# Mutations in a nanobody against an actinomycete acylphosphatase

Target, acylphosphatase from Actinomycetes: MPAPCASRARARRAPPRRRAGPVAEVRAVVSGVVQGVGFRWWTARRCEQLGLSGGGENQVDGTVLVRASGDAAACEQLLADLRDGTAGRPGVVEDVVSQPLG

Starting nanobody: QVQLVESGGGLVQPGGSLRLSCAASGFTFSSYEMGWFRQDPGKEREFVAALNPSATEIAYADSVKGRFTISRDNAKNTLYLQMNNPKPEDTAVYYCARLVSGLIGGLKVYQFYWGQGTQVTVSS

Structure prediction before any mutation:
């Protein structure tokens, strides 16, 4: 079976769509002016952009629970975006309480 | 087959108005959250407005609040964006989106279905 061995030369380029790196999960409770302003929809879009499965869910106490999973670096970026914001993020984030990335 | 077809884009003068429509087919429109997003070349699609199935939860990006109005007509399977007093920075391709939430392993996740987009150009 020598043909499979000869074809490995293609593997050295970083795969652009690969998510074979460490998988992590995000669980973060976001407080502030975050309900009724589009924050959970922005969060869902941000997850999609980062290649994560996840989004935000409004809680009865006025917070948004953000849950996501996928590539660990993308999860770290999502947490940074929740804390620091990005252009067009609706609402006002006052605090982000998250579990350590697993 | 899910289809979202935007229309109503074009050239508009600052201070004028334009109404975008999104005709939906291939799914039960009245059961889904829907939204409008917009994109400049080379940038990410940015949130503009969204609403839930009954239009009782509606949200807008701060940059359009007070000027744009999202609405839906569930009987006609159509989503609208009324754009009043548009500004040059509102120039973009506008996309209709269906937001589908579900559970994967107990995790609430969203998927986006996108239309083809319609160009809005606000003259300077």
């Amino acid at each position: 079976m020598p043909a499979p061995c000869a074809s490995r030369a293609r593997a050295r380029r970083a795969p652009p769509r690969r998510r074979a790196g460490p998988v992590a999960e995000v669980r973060a409770v976001v407080s502030g002016v975050v309900q009724g302003v589009g924050f959970r929809w922005w969060t869902a879009r941000r997850c999609e952009q980062l290649g994560l499965s996840g989004g935000g869910e409004n809680q009865v106490d006025g917070t948004v629970l953000v849950r996501a999973s996928g590539d660990a670096a993308a999860c770290e970026q999502l947490l940074a975006d929740l804390r620091d914001g990005t252009a067009g993020r609706p609402g006002v984030v006052e605090d982000v309480v998250s579990q350590p990335l697993g | 087959q899910v289809q979202l077809v935007e229309s109503g884009g074009g050239l508009v003068q600052p201070g004028g108005s334009l109404r975008l429509s999104c005709a939906a087919s291939g799914f039960t429109f009245s059961s889904y959250e829907m939204g409008w997003f917009r994109q400049d070349p080379g940038k990410e699609r940015e949130f503009v407005a969204a609403l839930n199935p009954s239009a009782t939860e509606i949200a807008y990006a701060d940059s359009v609040k007070g000027r744009f109005t999202i609405s839906r007509d569930n009987a006609k399977n159509t989503l609208y964006l009324q754009m009043n007093n548009p500004k040059p920075e509102d120039t973009a391709v506008y996309y209709c989106a269906r937001l589908v939430s579900g559970l994967i392993g107990g995790l609430k996740v969203y998927q986006f279905y996108w239309g083809q987009g319609t160009q809005v150009t606000v003259s300077s």

The site spans a target helix carrying R40, W41, A44, R45 and E48, the preceding G36–G38 loop, and strands bearing S53, E57 and R67. The nanobody gathers framework and CDR side chains around the helix, while CDR3 reaches across to the strands. Numbering is sequential along each chain and follows no antibody scheme. All structures and binding effects described here are computed, not measured.

Each candidate is compared with its parent, the best design so far. Mutations are always in the nanobody.

## A59→I

A59, in CDR2, rests against target V37 and W41. Isoleucine is predicted to strengthen binding, and this candidate becomes the parent. I59 contacts target G36 and V37, so the larger hydrophobic group probably covers the loop better. Nanobody F37 and F112 gain contact with target W41, and nanobody W114 hydrogen-bonds to target E48, although nanobody E57 loses its salt bridge to target R40.

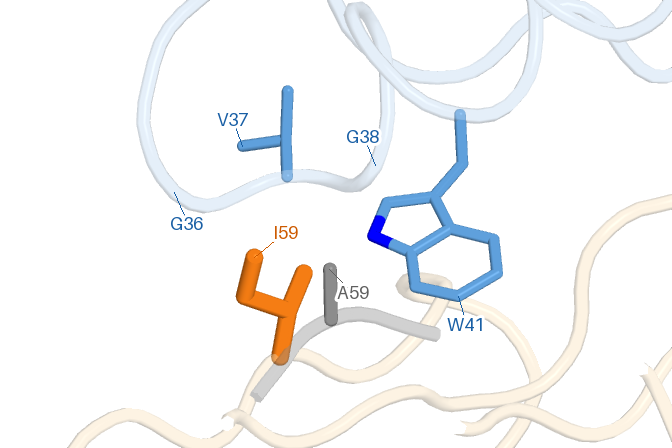
A59→I beside target G36, V37, G38 and W41, with the old side chain gray, the new one orange and target residues blue. Dashes in these pictures mark polar contacts in a single prediction; the text counts only contacts that most of the models share.

## E33→I

In CDR1, E33 forms a salt bridge with target R40 and touches target W41. The isoleucine candidate ranks far lower. It has no reliably modelled pose, but the lost charge pairing is a likely cause.

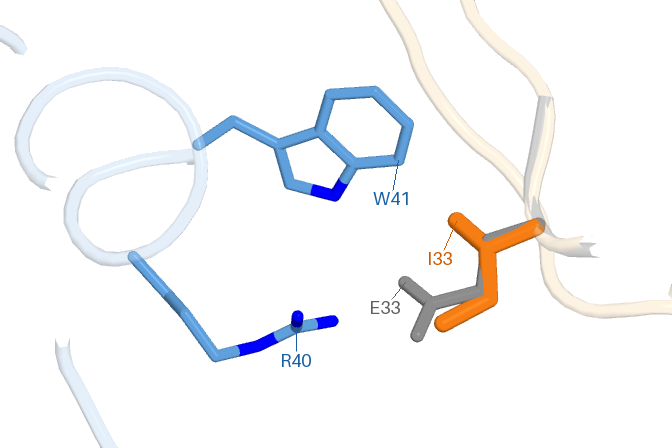
E33→I overlaid on the parent's pose, near target R40 and W41.

## G35→D, G106→K and L107→Y

G35 grazes target W41, G106 makes a backbone hydrogen bond to target R67, and L107 lies against target S53 and R67. Together the mutations give a much poorer predicted binder, whose placement is uncertain. Lysine may be repelled by target R67, though no single mutation can be blamed.

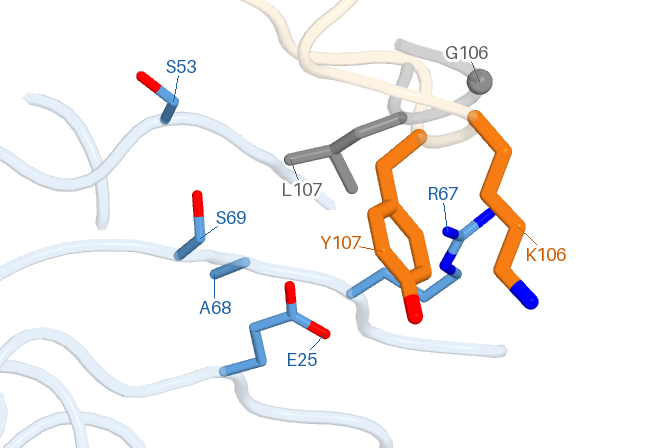
G106→K and L107→Y on the parent's pose, near target S53 and R67.

## K108→H

K108, in CDR3, lies along target E57. Histidine is predicted to weaken binding greatly. The pose shifts, and H108 hydrogen-bonds to the same glutamate. A shorter, mostly neutral ring may be a poor substitute for a flexible cation beside this acid.

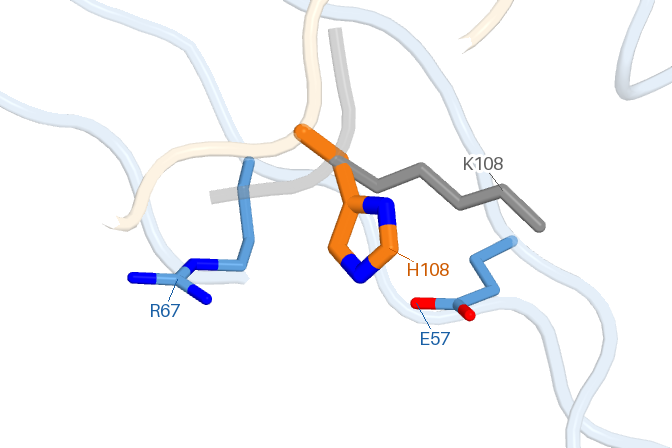
K108→H near target E57 and R67, with the parent laid onto the new pose.

## I59→V

Valine trims a carbon from I59, which covers target G36 and V37. This candidate probably ranks lower. V59 touches target G36 and G38 but leaves target V37, perhaps giving up useful hydrophobic contact.

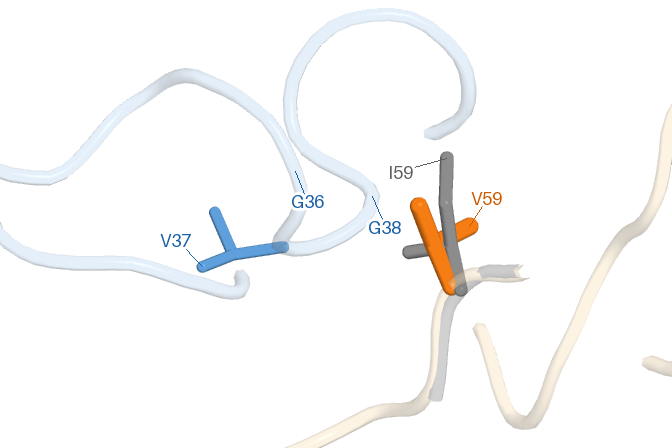
I59→V beside target G36, V37 and G38.

## F112→Y

F112, in CDR3, sits among target W41, A44, R45 and E48. With tyrosine, the nanobody is predicted to bind far more weakly. No dependable pose emerges; the added hydroxyl may lack room or a hydrogen-bond partner.

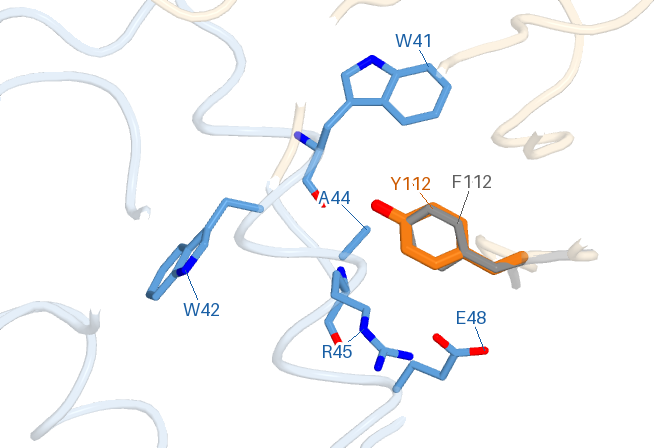
F112→Y on the parent's pose, among target W41, A44, R45 and E48.

## L99→Q

L99, in CDR3, leans on target W41. Glutamine makes a poorer predicted binder. Q99 still meets the tryptophan, but nanobody E33 and W114 lose their polar links to target R40 and E48, respectively. The cost may therefore be indirect.

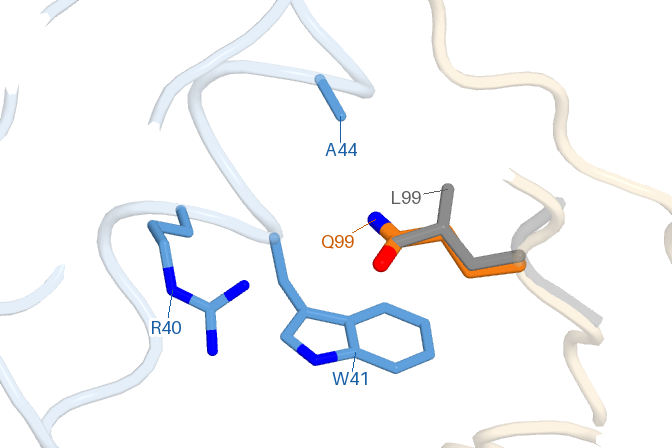
L99→Q near target R40, W41 and A44.

## A50→V

The methyl group of A50, in CDR2, touches target W41. Valine ranks far lower and leaves the complex without a trustworthy model. A branched side chain plausibly crowds the indole ring.

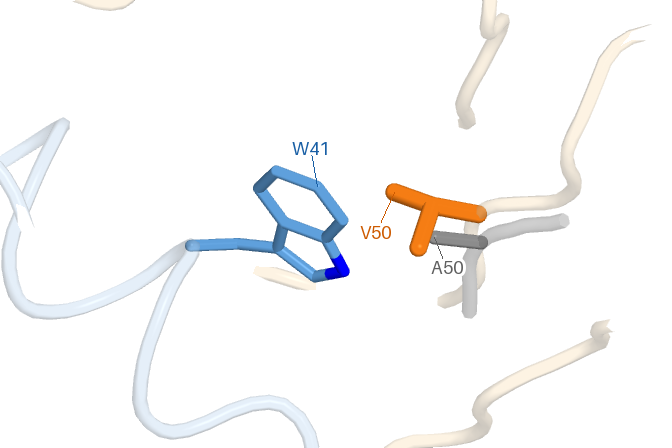
A50→V beside target W41.

## F112→D

Aspartate replaces the ring that contacts target W41, A44, R45 and E48. The mutation is predicted to weaken binding sharply, and the pose is unresolved. Taken with the tyrosine result, this suggests that the patch prefers a nonpolar ring despite its charged residues.

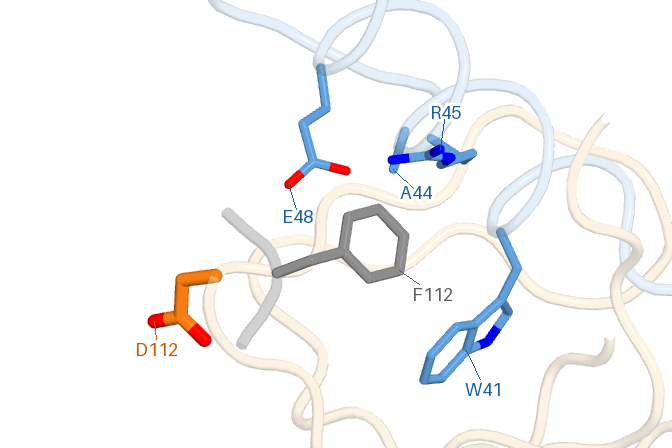
F112→D on the parent's pose, among target W41, A44, R45 and E48.

## G35→I, A50→P and I59→Q

G35 brushes target W41, A50 rests on it, and I59 covers target G36 and V37. The combination ranks far below the parent and cannot be placed with confidence. Crowding, backbone strain from proline and lost hydrophobic contact could each contribute.

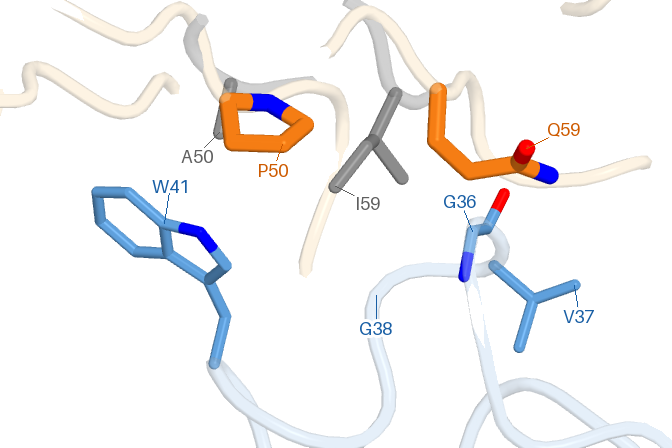
A50→P and I59→Q on the parent's pose, near target G36, V37 and W41.

## K108→T

Threonine replaces the lysine lying against target E57. The candidate is predicted to bind more weakly. In a shifted pose, T108 only skims target G54, G55 and E57, and nanobody F37 parts from target R45. Both reach and positive charge may be missed.

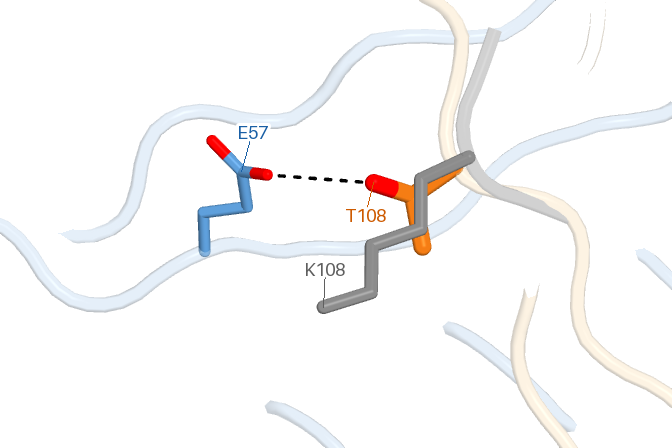
K108→T beside target E57, with the parent laid onto the new pose.

## K108→D

This mutation reverses the charge of the side chain touching target E57. It ranks lower. The pose moves, and D108 sits close to the glutamate, where repulsion is likely. Histidine, threonine and aspartate all give up lysine's charge, but the contacts do not explain why histidine fares worst.

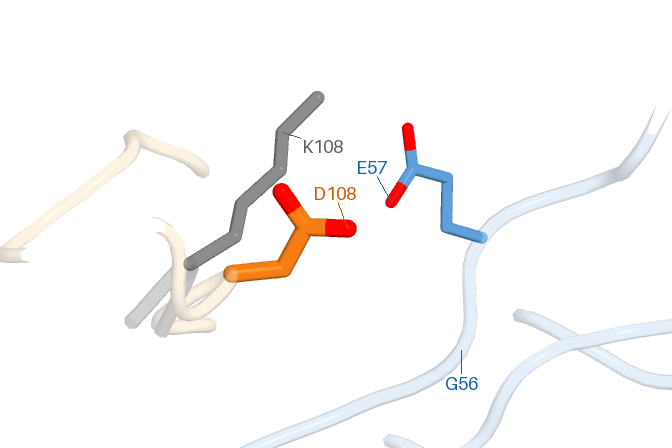
K108→D near target G56 and E57.

## L99→N

Asparagine puts a small amide where leucine meets target W41. The result is a better predicted binder and the new parent. N99 keeps the tryptophan contact as the pose shifts. Nanobody K108 gains a salt bridge to target E57, though it also nears the like charge of target R40. Nanobody G106 and L107 release target R67, and nanobody V109 leaves target S53. Since glutamine ranks lower here, the gain may reflect this rearrangement more than polarity itself.

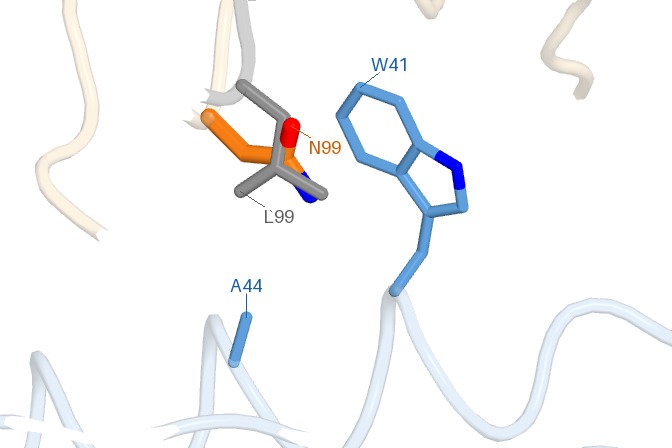
L99→N near target W41 and A44, with the earlier nanobody laid onto the new pose.

## G35→R, I59→L and N99→F

N99 contacts target W41, G35 lies at that ring's fringe, and I59 meets target G36 and V37. This candidate is predicted to bind much more weakly, with no well-defined pose. Arginine and phenylalanine may overfill the space around the tryptophan, but the individual effects cannot be separated.

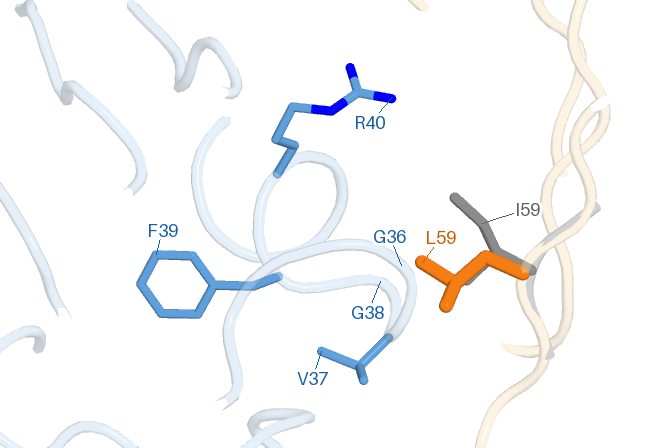
I59→L on the parent's pose, beside target G36 through R40.

## A97→S, N99→F and Y113→H

Within CDR3, A97 scarcely reaches target W41, N99 rests on it, and Y113 has no persistent target contact. The mutations rank far lower together. F99 touches target W41 and A44, while S97 and H113 find no steady partner. The shifted pose returns nanobody L107 to target R67 but breaks the salt bridge between nanobody K108 and target E57, which may explain part of the loss.

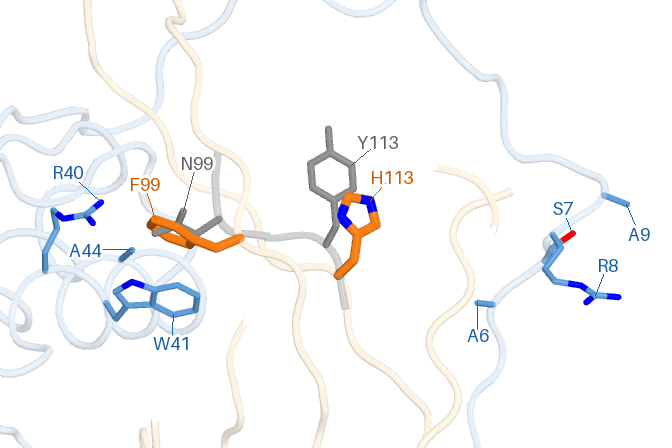
N99→F and Y113→H, with target A6 through A9, R40, W41 and A44.

## N99→L, G106→D and Q111→Y

In the parent, N99 touches target W41, while neither G106 nor Q111 holds a lasting target contact. The combination is predicted to strengthen binding and is carried forward. As the pose shifts, D106 forms a salt bridge and a backbone hydrogen bond with target R67. L99 lies on target W41, and Y111 has no steady partner. Nanobody L107 and V109 regain target R67 and S53, respectively, and nanobody K108 moves clear of target R40. The new charge pair is a plausible source of the gain, although no candidate tests it alone.

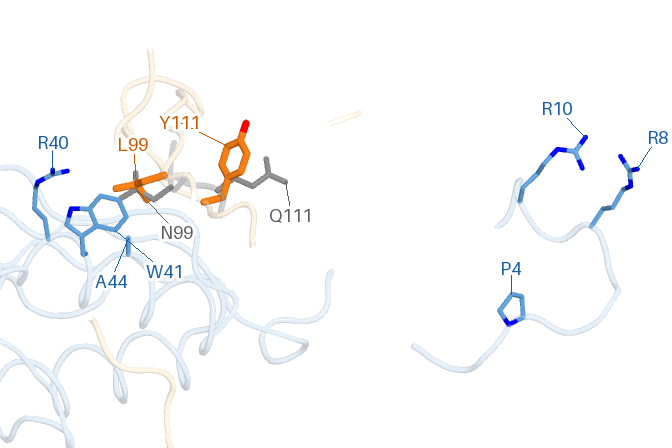
N99→L and Q111→Y, with target P4, R8, R10, R40, W41 and A44.

## The design with A59→I, G106→D and Q111→Y

The best design overall: QVQLVESGGGLVQPGGSLRLSCAASGFTFSSYEMGWFRQDPGKEREFVAALNPSATEIIYADSVKGRFTISRDNAKNTLYLQMNNPKPEDTAVYYCARLVSGLIGDLKVYYFYWGQGTQVTVSS

It ranks far higher than the starting nanobody, and its interface is modelled with confidence. Position 99 has returned to its original leucine.

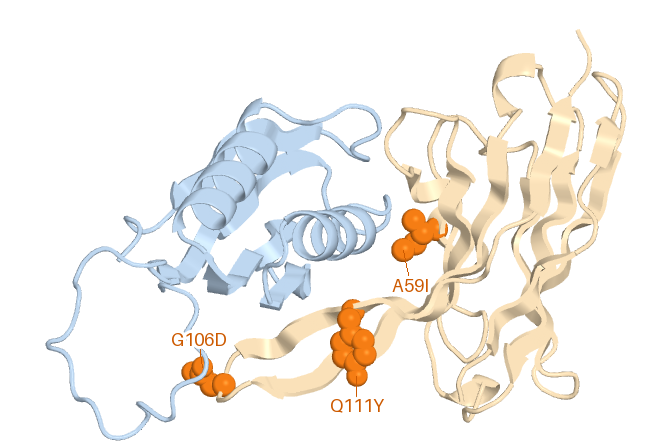
The final complex, with the target pale blue, the nanobody pale orange and its changed side chains I59, D106 and Y111 as orange spheres.

## What this target wants from a binder

The predictions favor a close, largely nonpolar fit around target W41, supplied by nanobody F37, F47, F112 and a small A50. Nanobody position 99 accepts leucine or asparagine, depending on pose and accompanying mutations, and isoleucine at 59 suits the target's G36–V37 loop.

Around this core they favor complementary charges: nanobody E33 against target R40, nanobody K108 against target E57 and, less certainly, nanobody D106 against target R67.

In the nanobody, they disfavor removing the charge at 33 or 108, introducing polarity at 112, enlarging 50 and placing glutamine at 99. Replacing G35 or putting phenylalanine at 99 also looks unfavorable, though that evidence comes only from combined mutations.